User: The target is a DUF4352 domain-containing protein from Mycobacteriaceae.

Target sequence, possibly a single domain: MRDGKFEFQVLGVERSATKPGIFSPDQAKGEFFIVKLRVTNIGDEARTFFASNQKLMIDGNKYEASNSLGDDSFMEEINPGLGIEAEAVFDIPPGAVPDELVCHDSAFSGGAHLAL

Starting antibody Fv, numbered sequentially along each chain (H: heavy, L: light; unprefixed residues are the target's): VH: EVQLVESGGGLVQPGGSLRLSCAASGFTINDHPMHWVRQAPGKGLEWVARIHPFLGLIRYADSVKGRFTISADTSKNTAYLQMNSLRAEDTAVYYCAREIDEEGVSGNPFAYWGQGTLVTVSS VL: DIQMTQSPSSLSASVGDRVTITCRASQDIDSEGLTYLAWYQQKPGKAPKLLIYWASNLQSGVPSRFSGSGSGTDFTLTISSLQPEDFATYYCQQTHKFPLTFGQGTKVEIK

Reply: Every structure here is modelled, and every statement about binding is a prediction from those models, not a measurement.

User: The first variant combines H:L55→V, H:L57→Y and L:S31→L. In CDR-H2, H:L55 packs against V10, G12, V13 and L116, and H:L57 against F33, V97 and L116. L:S31 grazes M57 and H113. What happens?

Reply: Predicted binding is sharply reduced, and no reliable pose emerges. Shortening one leucine and enlarging the other may spoil their fit on this hydrophobic patch. The starting design remains the template.

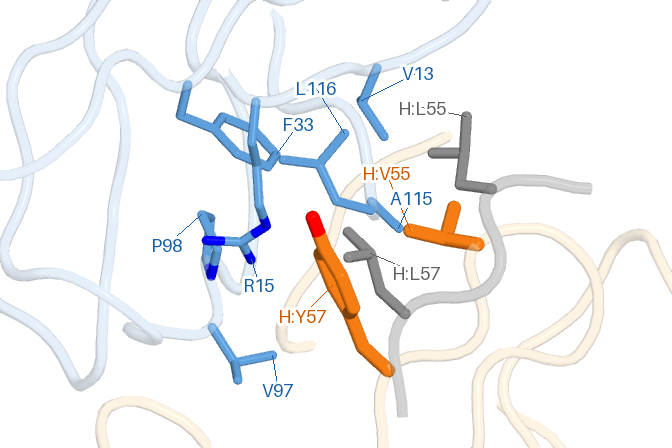
H:L57→Y and H:L55→V near V13, F33, V97 and L116, with old side chains gray, new ones orange and target residues blue. Throughout, dashed lines are the polar contacts of just the one model drawn; the description keeps to bonds found in a majority of the models.

User: What about H:H52→N, H:G104→T and H:V105→N? H:H52 rests against L116, while the other two, in CDR-H3, brush M1.

Reply: This variant is predicted to improve binding and becomes the template. H:N52 keeps the packing and hydrogen-bonds to the L116 backbone, H:N105 bonds to the H113 backbone, and H:T104 makes only glancing contacts. Neighboring H:S106 gains bonds to the backbone at H113 and A115. Pairing with exposed backbone probably helps, though no single change can take the credit.

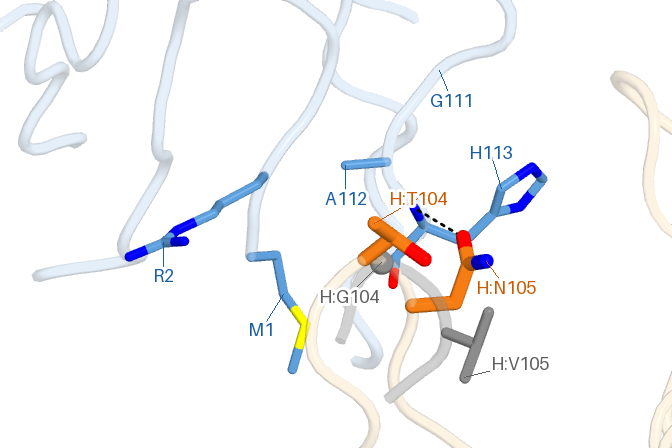
H:G104→T and H:V105→N near M1, R2, A112 and H113.

User: L:F98, in CDR-L3, lies against D99. How does L:F98→Y fare?

Reply: Predicted binding is essentially unchanged, so the template stays. Tyrosine packs the same way, and its hydroxyl apparently adds little.

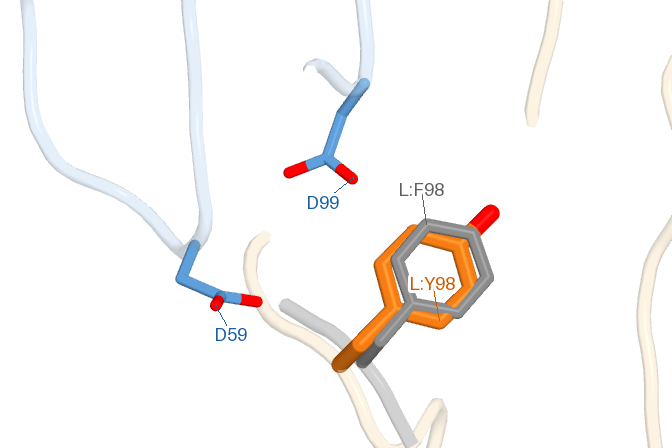
L:F98→Y beside D59 and D99.

User: Next come H:L57→T and L:K97→R. The leucine contacts V97 and L116, and the lysine leans on D59.

Reply: The pair is predicted to impair binding severely, leaving no dependable pose. Arginine preserves the charge, so I suspect the smaller, more polar threonine, but neither change is tested alone.

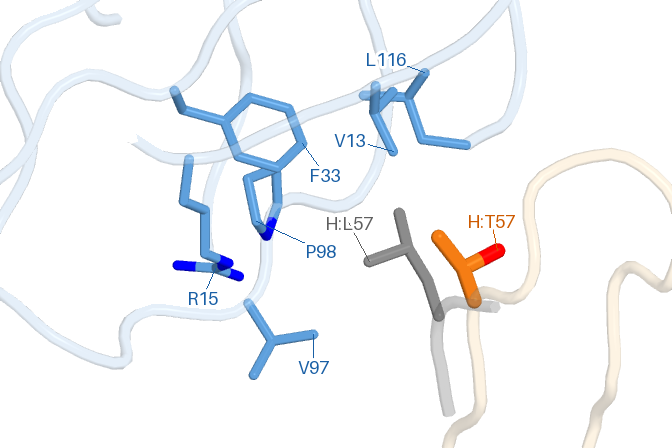
H:L57→T near F33, V97 and L116.

User: And H:R59→F, H:D101→N and H:E103→V? H:R59 forms salt bridges with D59 and D99, packs on V97 and bonds to its backbone. H:D101 skims M1, and H:E103 skims M1 and R2.

Reply: Predicted binding is greatly reduced, and the antibody cannot be placed with confidence. Phenylalanine supplies neither the charge nor the hydrogen bond, which is the likeliest cause among the three changes.

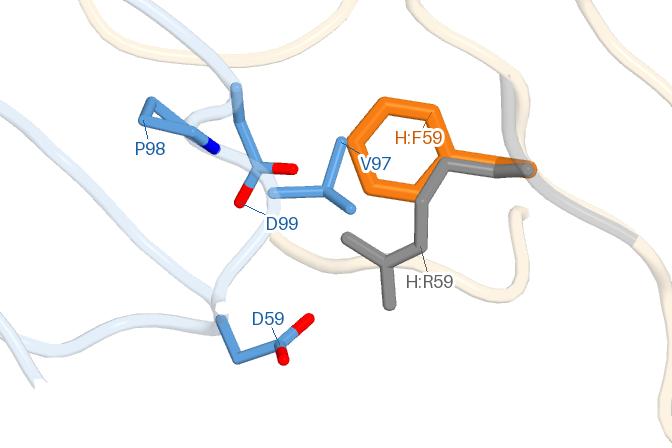
H:R59→F, overlaid on the template's pose, with D59, V97 and D99.

User: H:N105 packs against H113 and bonds to its backbone. What does H:N105→I do?

Reply: It is predicted to impair binding. Isoleucine retains the packing but loses the bond. Since this change stands alone, it suggests that the asparagine's amide matters.

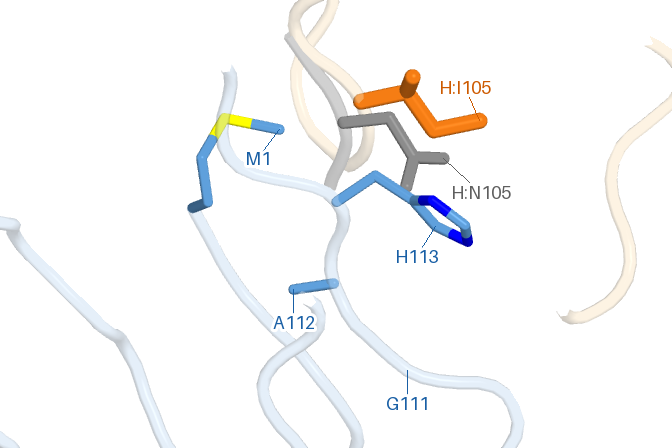
H:N105→I beside A112 and H113.

User: Consider H:N52→D with H:F54→W. H:N52 touches L116 and bonds to its backbone, while H:F54 sits on L11.

Reply: Predicted binding is heavily reduced, with no trustworthy pose. Aspartate cannot donate a hydrogen bond as asparagine does, and tryptophan may be too bulky. Either could be responsible.

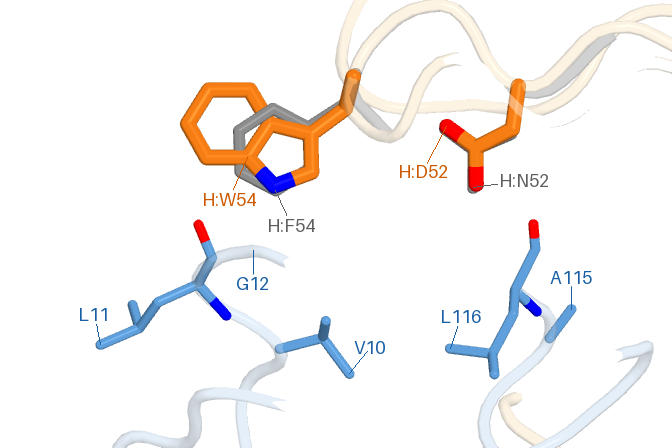
H:F54→W and H:N52→D, overlaid on the template's pose, near L11 and L116.

User: How about H:F54→L, H:E103→P and L:S31→Y? H:F54 covers L11, H:E103 grazes M1 and R2, and L:S31 grazes M57 and H113.

Reply: Together they are predicted to impair binding badly, and no convincing pose results. Losing the ring, constraining CDR-H3 with proline or crowding CDR-L1 could each explain it.

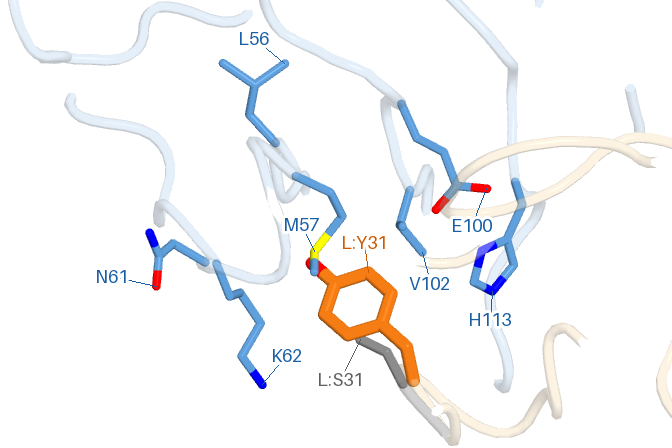
L:S31→Y, overlaid on the template's pose, near M57, K62 and H113.

User: Another variant has H:R50→H, H:E102→D and L:L34→R. H:R50 bonds to the L116 backbone, H:E102 brushes M1, and L:L34 packs against H113.

Reply: Here predicted binding is reduced by a wide margin. H:H50 only just reaches L116 and loses the bond, while the other two positions keep their contacts. That points to arginine's reach at H:50, without isolating it.

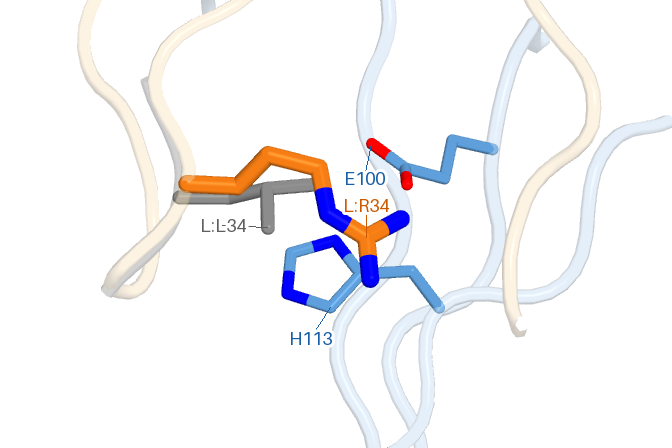
L:L34→R beside E100 and H113.

User: H:N108, in CDR-H3, has no consistent contact with the target. What comes of H:N108→H?

Reply: Predicted binding is improved, and this becomes the template. The histidine lightly touches D99 and A115, too little to explain the gain clearly.

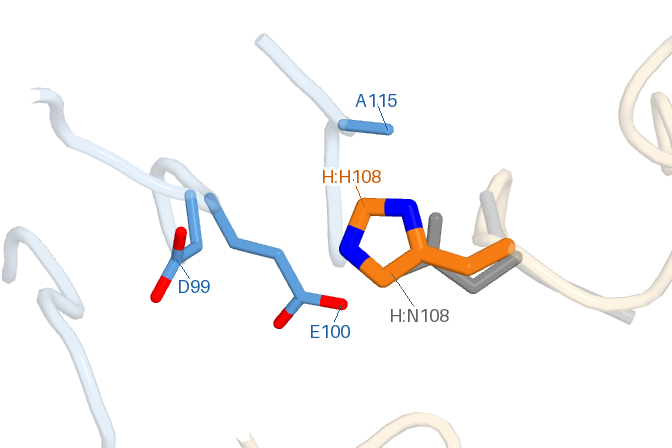
H:N108→H near D99, E100 and A115.

User: What of H:R50→D with L:E32→Y? H:R50 bonds to the L116 backbone. L:E32 forms salt bridges with K55 and K62, packs against K62 and V102, and bonds to H113 through its own backbone.

Reply: The variant is predicted to impair binding drastically, with no reliable pose. One change swaps a hydrogen-bond donor for a short acid and the other removes the lysines' charge partner, so both plausibly hurt.

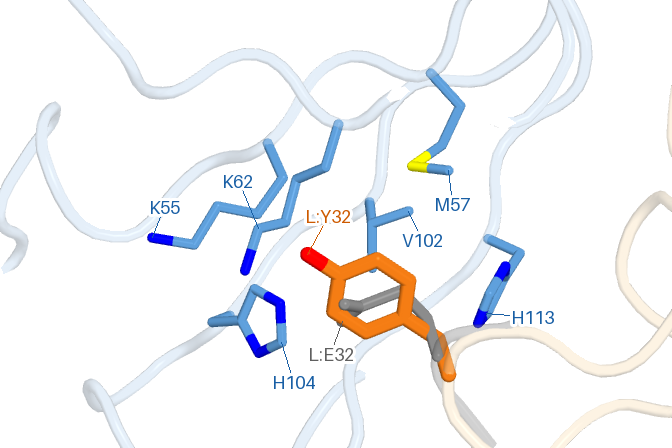
L:E32→Y among K55, K62, V102 and H113.

User: Now take H:D101→Q and L:Y36→R. H:D101 skims M1. L:Y36, in CDR-L1, packs against E100 and hydrogen-bonds to it and to H113.

Reply: The pair is predicted to improve binding and becomes the template. L:R36 forms a salt bridge with E100, while H:Q101 has no lasting contact. H:H108 now packs on D99 and bonds to its backbone, and H:N52 regains its L116 bond, absent from the previous template's model. Both changes make the antibody more positive, which probably suits this acidic stretch.

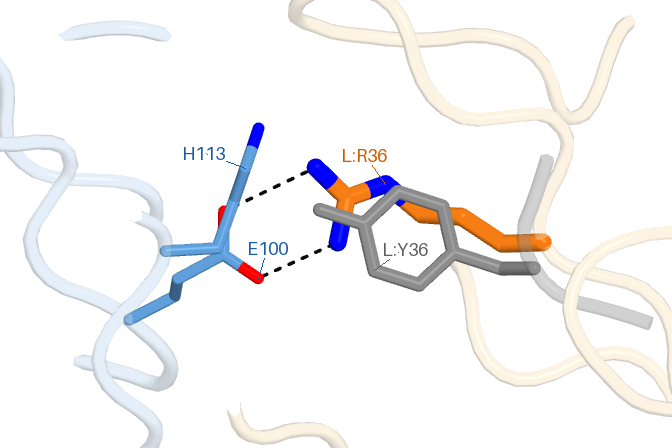
L:Y36→R beside E100 and H113.

User: What follows from H:N52→S, H:S106→T and H:G107→A? H:N52 packs on L116 and bonds to its backbone, H:S106 bonds to the backbone at H113 and A115, and H:G107 grazes A115.

Reply: Predicted binding is steeply reduced. The pose shifts, and none of the three holds a steady contact. The backbone bonds from H:R50 to L116 and H:H108 to D99 disappear, as does the salt bridge from H:R59 to D99. Serine may be too short, or the added methyl groups may crowd the loop.

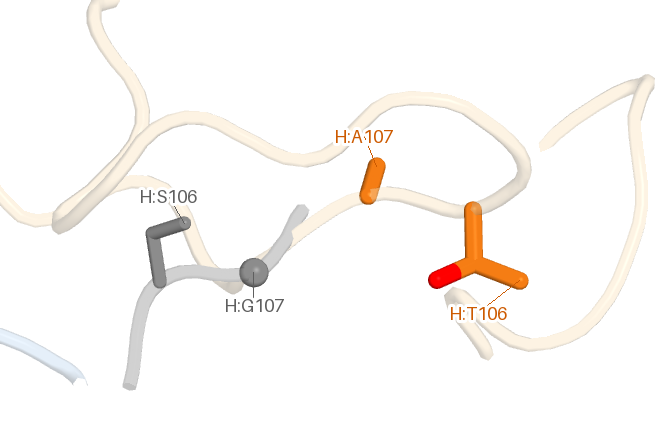
H:S106→T and H:G107→A, with the template overlaid on the variant's pose.

User: And H:E99→D with H:E103→L? H:E99 brushes A115, and H:E103 has no regular contact.

Reply: These are predicted to impair binding. Their own contacts stay the same, but H:N52 loses its L116 bond and H:H108 its hold on D99. An indirect effect on the shape of CDR-H3 is possible.

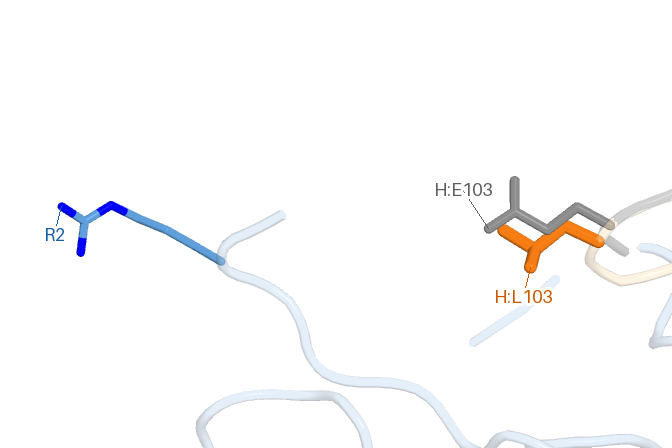
H:E103→L near R2.

User: Which design is best overall, and what does this target want?

Reply: The best carries H:H52→N, H:D101→Q, H:G104→T, H:V105→N, H:N108→H and L:Y36→R. Its predicted binding is greatly improved over the start, with a confidently modelled interface.

Its sequence: VH: EVQLVESGGGLVQPGGSLRLSCAASGFTINDHPMHWVRQAPGKGLEWVARINPFLGLIRYADSVKGRFTISADTSKNTAYLQMNSLRAEDTAVYYCAREIQEETNSGHPFAYWGQGTLVTVSS VL: DIQMTQSPSSLSASVGDRVTITCRASQDIDSEGLTRLAWYQQKPGKAPKLLIYWASNLQSGVPSRFSGSGSGTDFTLTISSLQPEDFATYYCQQTHKFPLTFGQGTKVEIK

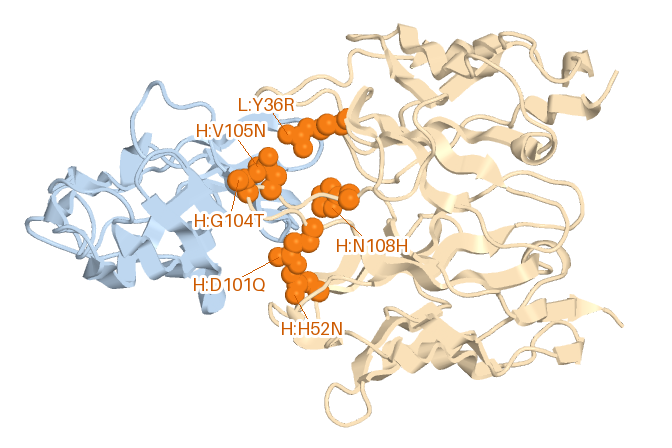
The final complex, with the target pale blue, the antibody pale orange and changed side chains as orange spheres.

The predictions favor hydrophobic side chains on the patch formed by V10 to V13, F33, V97 and L116, here H:F54, H:L55 and H:L57. They favor hydrogen-bonding groups along the target's backbone: H:R50 and H:N52 at L116, H:N105 and H:S106 at H113 and A115, and H:H108 at D99. They also favor matched charges, with H:R59 facing D59 and D99, L:R36 facing E100, and L:E32 facing K62. At L:98, phenylalanine and tyrosine serve about equally.

The models argue against resizing the hydrophobic residues, removing those bonding groups or charges, and adding bulk at H:106, H:107 or L:31. Most of these warnings come from combined changes, so the evidence for individual residues is firmest for asparagine over isoleucine at H:105 and histidine over asparagine at H:108.